# Mutational analysis of a minibinder against an HTH cro/C1-type domain-containing protein

The target is an HTH cro/C1-type domain-containing protein.

Target sequence: MILVRQEIGDVLRDFRLQKGHTLRQVSGKASVALGYLSEVERGQKEASSEILAAVAEALDVPISAIMREVGERISVLEGLHPITDVVPDDLASLSDGVSAPELSLR

Starting binder sequence: SKEFEIGRKAAIKLAKKLLKKQKDLLRNFPSDKENKENNIEILKKRIKALKSKNLTAKRLKRYQKYLGNMGKRTAWQLQDDLEQ

All structures and outcomes described here are computational predictions, and none has been tested by experiment.

## Helix 3 and the surrounding charges

The first variant carries R73E, with the starting design as its parent. In helix 3 of the binder, R73 lies against target Q6 and D10 and forms salt bridges with target E7 and D10. Predicted affinity falls sharply. The variant cannot be placed on the target with confidence, probably because a complementary positive charge has given way to a repelling one.

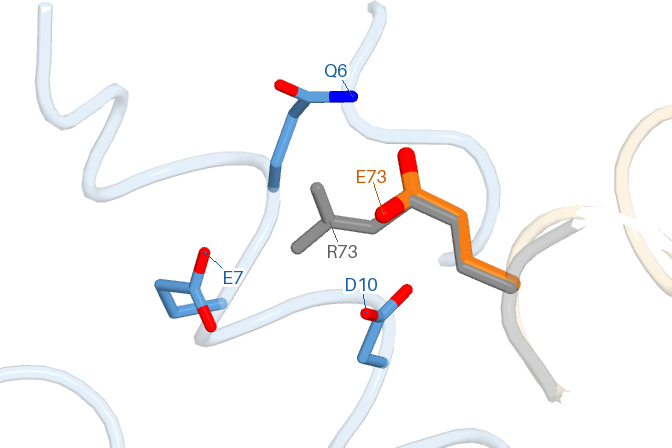
R73E laid onto the parent's pose, with the old side chain in gray, the new one in orange, and target Q6, E7 and D10 in blue. Dashes in these pictures mark polar contacts in a single prediction; the discussion ignores those that don't recur across predictions.

K72L replaces the neighboring binder lysine, which pairs with target D14. The mutation is predicted to be strongly deleterious. Leucine finds no lasting partner and the binder shifts, suggesting that the salt bridge helps hold helix 3 in position.

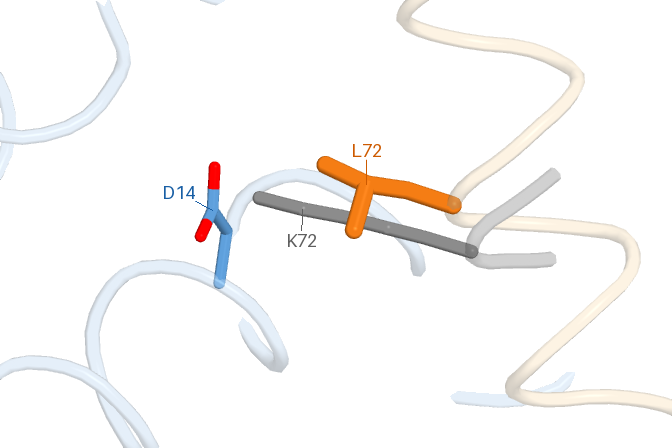
K72L beside target D14.

E37K reverses a charge in binder helix 2, where the glutamate makes no consistent contact with the target. Predicted binding is improved, and this variant becomes the parent. The lysine makes no consistent contact either, so direct interactions do not explain the gain. Long-range attraction to a target with a net negative charge is one possibility.

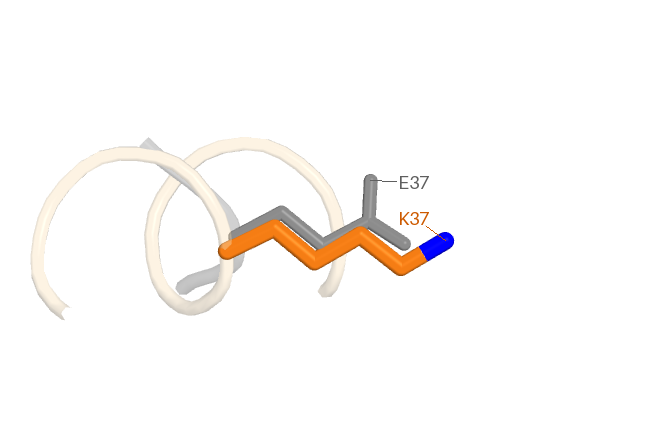
E37K, with no target residue near enough to show.

K58R exchanges one basic residue for another in helix 3, where the parent's lysine forms a salt bridge with target D89. Predicted binding is greatly reduced. No reliable pose emerges, which leaves the cause uncertain. Since charge is conserved, the bulkier guanidinium group may be at fault.

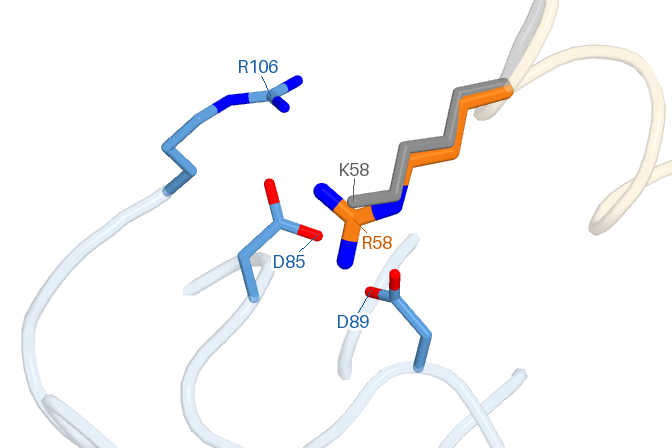
K58R laid onto the parent's pose, near target D85, D89 and R106.

R73N puts a short, neutral amide in place of the binder arginine, which in this parent hydrogen-bonds to target Q6 and pairs with E7 and D10. The result is a large fall in predicted affinity. The binding pose becomes uncertain, likely because asparagine has neither the charge nor the reach to engage the acidic pair.

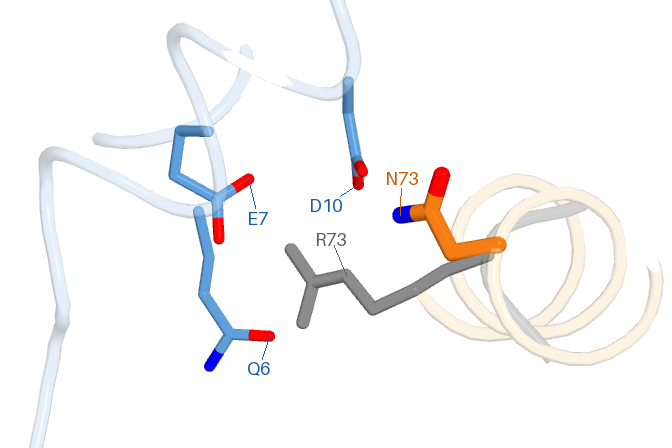
R73N laid onto the parent's pose, with target Q6, E7 and D10.

## The loop before helix 2 and the helical faces

D32N removes a negative charge from a binder loop, where the aspartate rests against target Q44 and hydrogen-bonds to it. Predicted affinity rises, and D32N joins E37K in the parent. In a shifted pose, asparagine keeps the Q44 interactions and adds a hydrogen bond to the backbone of target R42. An amide can donate hydrogen bonds where a carboxylate only accepts them, which may account for the gain.

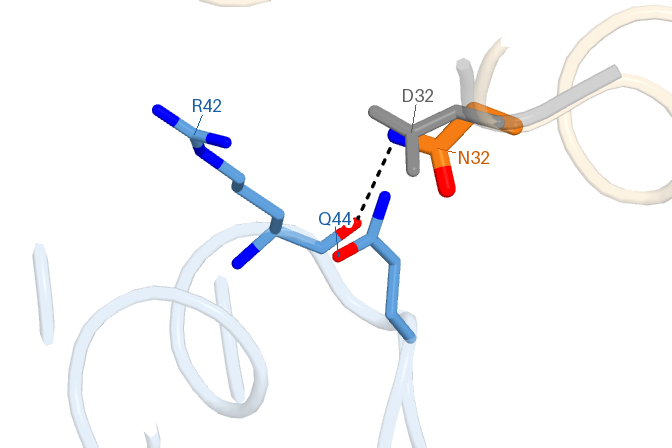
D32N with target R42 and Q44.

R73M places a long, nonpolar side chain where the binder arginine meets target Q6, E7 and D10. This is predicted to be highly deleterious, and no dependable pose is found. Acidic, polar and hydrophobic replacements thus fare alike, pointing to the lost positive charge as the common cause.

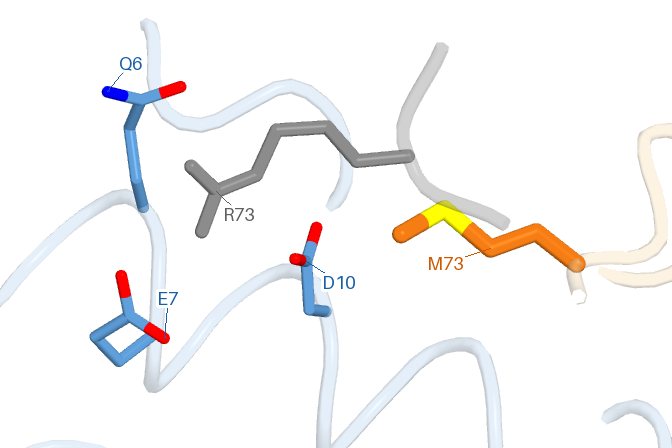
R73M laid onto the parent's pose, facing target Q6, E7 and D10.

R62Y introduces an aromatic ring into helix 3, where the arginine touches target L80 and hydrogen-bonds to the backbone of target S75. Predicted binding is essentially unchanged, and the parent is retained. Tyrosine only grazes target V76, so the arginine's contacts appear to contribute little in this parent.

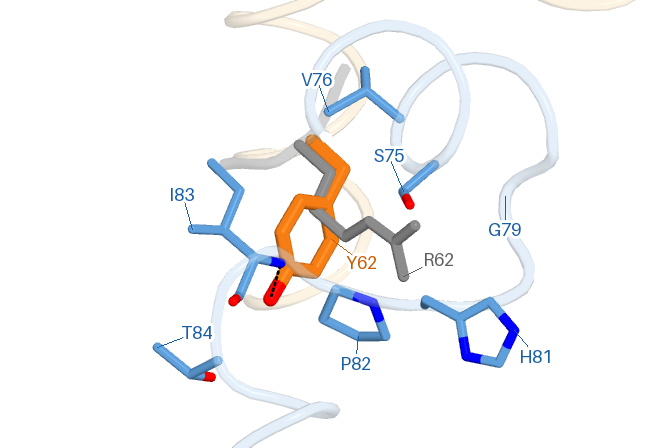
R62Y among target S75, V76, G79 and H81 to T84.

N35V alters a helix 2 asparagine that sits against target Q6 and hydrogen-bonds to target R5 and the G43 backbone. Predicted affinity drops steeply. The binder moves, leaving valine in only glancing contact with target L3, Q6 and G43. Its side chain cannot form hydrogen bonds, which this polar site seems to require.

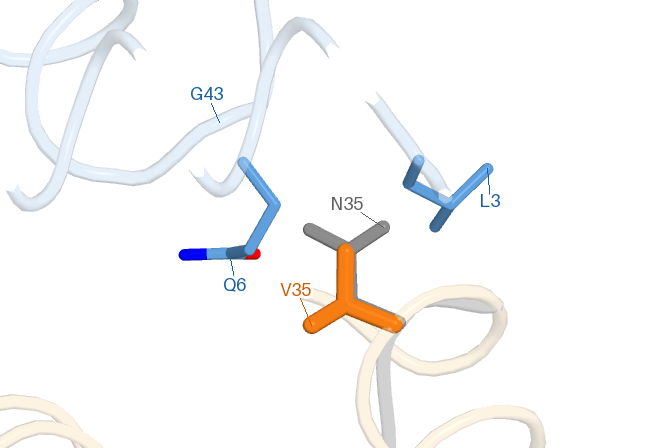
N35V near target L3, Q6 and G43, with the parent laid onto the new pose.

D80N neutralizes a helix 3 aspartate that forms salt bridges with target R13 and R42. The mutation is predicted to be severely deleterious. The variant has no well-defined pose, and because asparagine nearly matches aspartate in shape, charge is the likely explanation. The same substitution is favorable at binder position 32, where the main partner is a neutral glutamine.

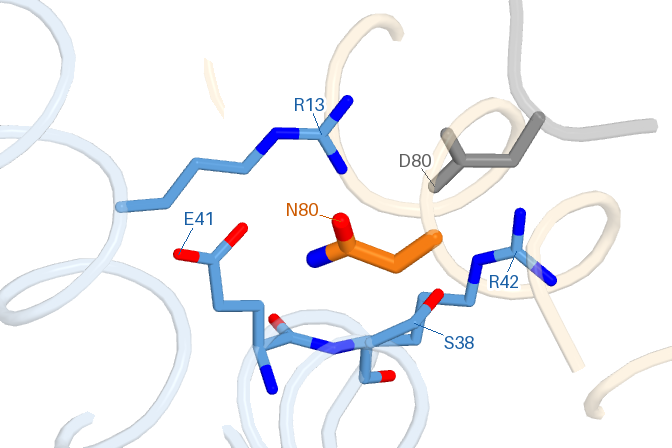
D80N laid onto the parent's pose, with target R13, S38, E41 and R42.

N69Q lengthens a binder side chain that only brushes the target's own R73. The predicted effect is neutral, so the parent stands. Glutamine settles against that arginine as the pose shifts, but the closer contact evidently brings no net advantage.

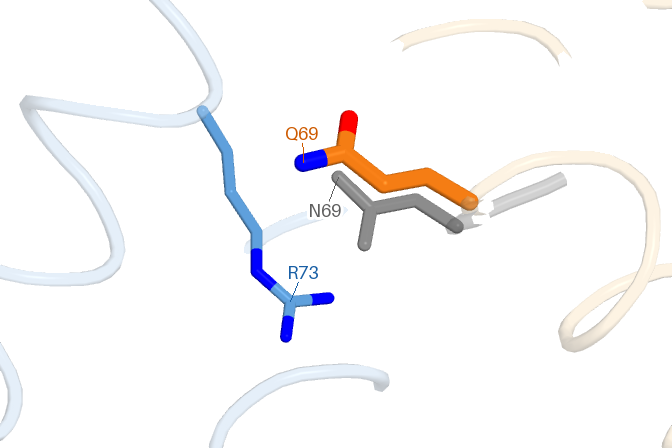
N69Q beside target R73.

N38L replaces a helix 2 asparagine that contacts target L3 and hydrogen-bonds to the backbone of target M1. Predicted binding is much reduced. The binder adopts a different pose, with leucine just reaching target P82. The lost hydrogen bond may be what aligns helix 2 with the target's N-terminus.

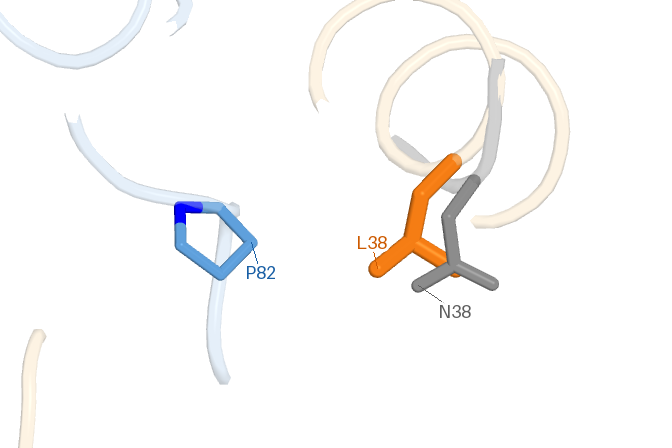
N38L near target P82, with the parent laid onto the new pose.

## Around the junction of helices 2 and 3

N54K adds a positive charge to the binder loop between these helices, where the asparagine has no regular target partner. Predicted affinity stays about level, and the mutation is not kept. Lysine likewise forms no persistent contact.

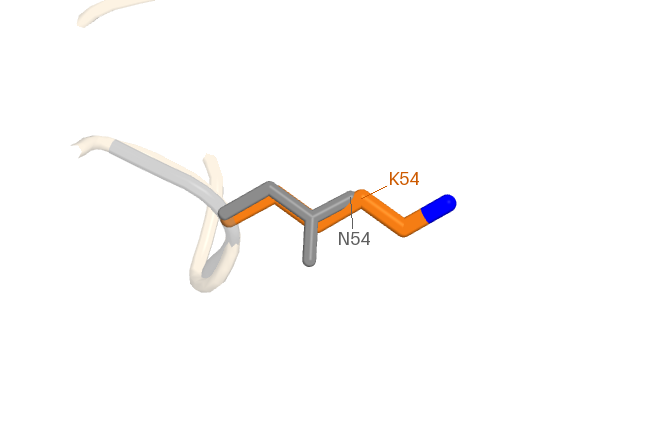
N54K with the parent laid onto the new pose and no target residue close enough to show.

R46L substitutes a hydrophobic residue for a helix 2 arginine that hydrogen-bonds to the backbone of target L77. It is predicted to be beneficial and is carried forward with E37K and D32N. Leucine nestles against target L80 in a shifted pose. Binder K45 now touches L80 too and hydrogen-bonds to target H81, while binder R62 takes over from binder K65 in pairing with target E72. A better nonpolar match to L80 is a plausible cause, although the rearranged contacts may share in the effect.

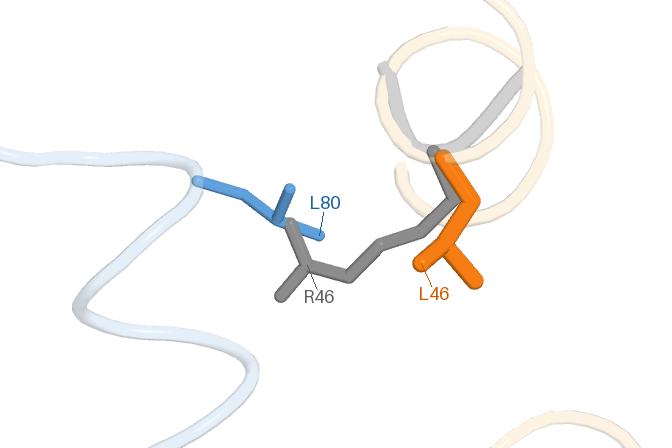
R46L and target L80, with the parent laid onto the new pose.

N54S shortens the binder's loop asparagine, which still lacks a stable target contact in the new parent. The mutation is predicted to be neutral and is set aside. The pose shifts, but serine also remains unengaged.

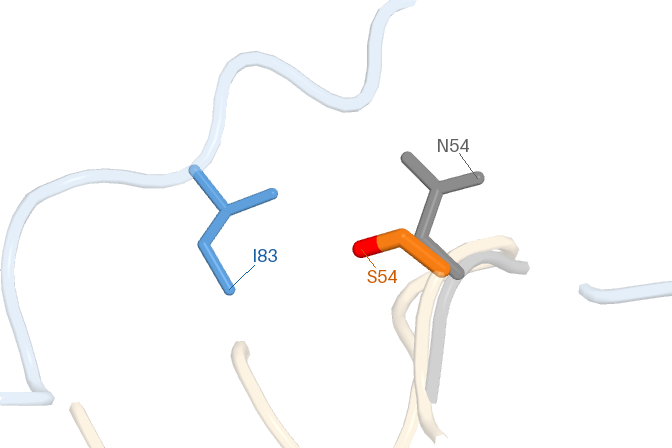
N54S near target I83, with the parent laid onto the new pose.

N54H puts an imidazole ring at the same unpartnered position. Predicted binding is about the same, leaving the parent in place. Histidine gains no firm contact, and the shifted binder loses the hydrogen bond from its N69 to target R73 at no apparent cost.

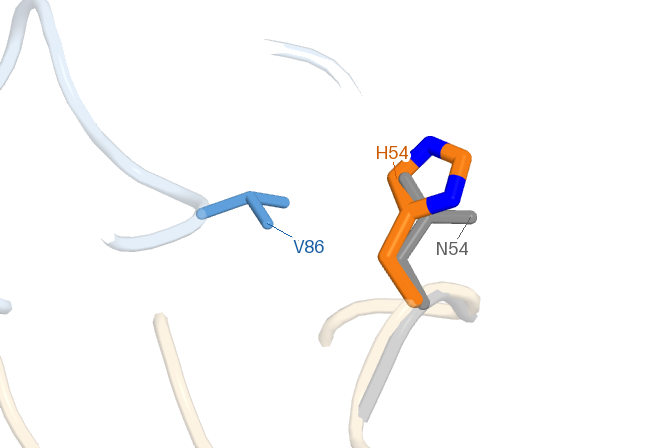
N54H near target V86, with the parent laid onto the new pose.

N54K now replaces that free asparagine in the parent containing R46L. Predicted affinity again holds steady, and asparagine stays. Although the binder shifts, lysine forms no lasting interaction. The position probably tolerates these varied side chains because none takes a real part in the interface.

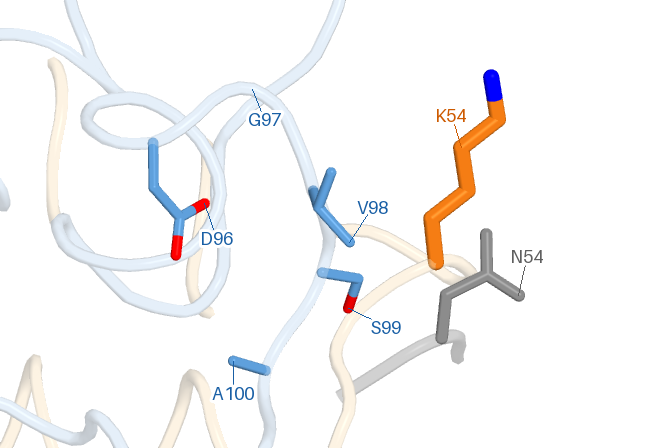
N54K with target D96 to A100.

## The far end of helix 3 and the first loop

W76R replaces a binder tryptophan that lies across target D10, R13, D14 and L17. The change is predicted to be neutral and is not adopted. In a shifted pose, arginine pairs with target D14 but presses against the like-charged target R13. Binder R59 gains a salt bridge to target D89, while binder K72 approaches the positive target R73. Binder D80 and E83 lose their salt bridges to target R42, and binder N69 loses its hydrogen bond to target R73. The gains and losses may roughly cancel.

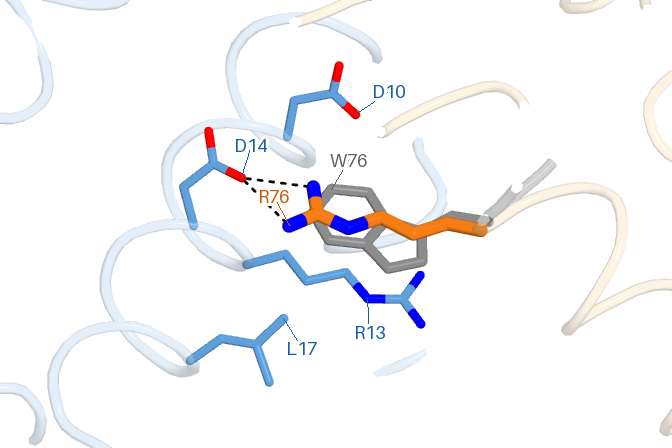
W76R with target D10, R13, D14 and L17.

P30G exchanges a rigid binder loop residue, which has no sustained target contact, for flexible glycine. Predicted binding is effectively unchanged, and proline is retained. Glycine makes no sustained contact either. The links from binder N69 to target R73 and from binder E83 to target R42 disappear, suggesting that they are dispensable.

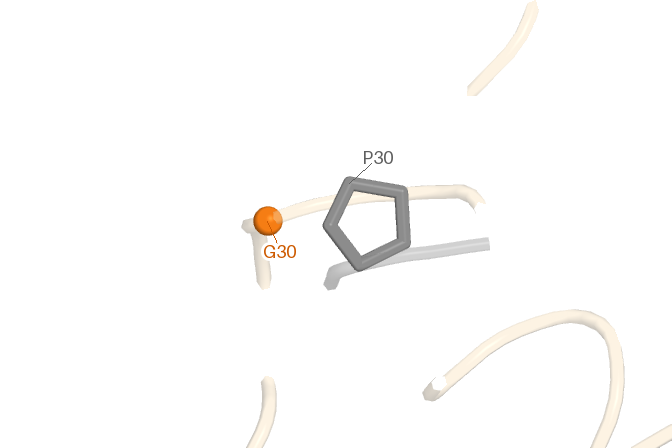
P30G, with no target residue near enough to show.

## The interface as a whole

The best design combines D32N, E37K and R46L. Its modelled interface is confident, and its predicted binding is greatly improved over the start.

Final binder sequence: SKEFEIGRKAAIKLAKKLLKKQKDLLRNFPSNKENKKNNIEILKKLIKALKSKNLTAKRLKRYQKYLGNMGKRTAWQLQDDLEQ

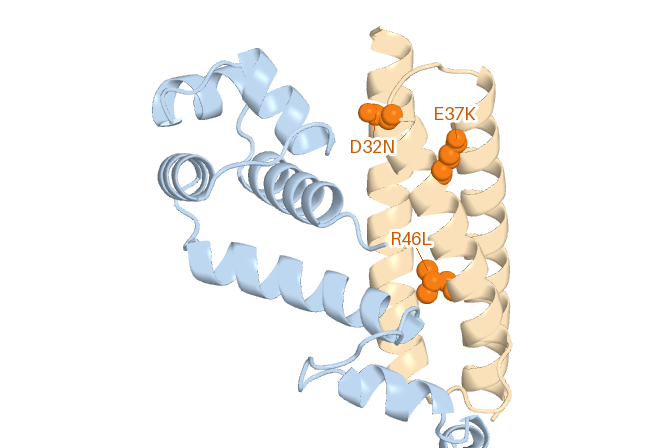
The final complex, with the target in pale blue, the binder in pale orange and the side chains changed by D32N, E37K and R46L as orange spheres.

The predictions favor complementary charges along binder helix 3: R73 against target E7 and D10, K72 against target D14, and D80 against target R13 and R42. They also favor small amides at binder positions 32, 35 and 38, hydrogen-bonding to the target's N-terminal segment and its R42 to Q44 stretch. Leucine is preferred to arginine at binder position 46, facing target L80, and lysine to glutamate at position 37, despite its lack of a direct partner.

Binder positions 30, 54, 62, 69 and 76 accept the replacements examined without clear predicted gain. The predictions argue against removing the charges at binder positions 72, 73 and 80, making N35 or N38 hydrophobic, or assuming that arginine can stand in for K58.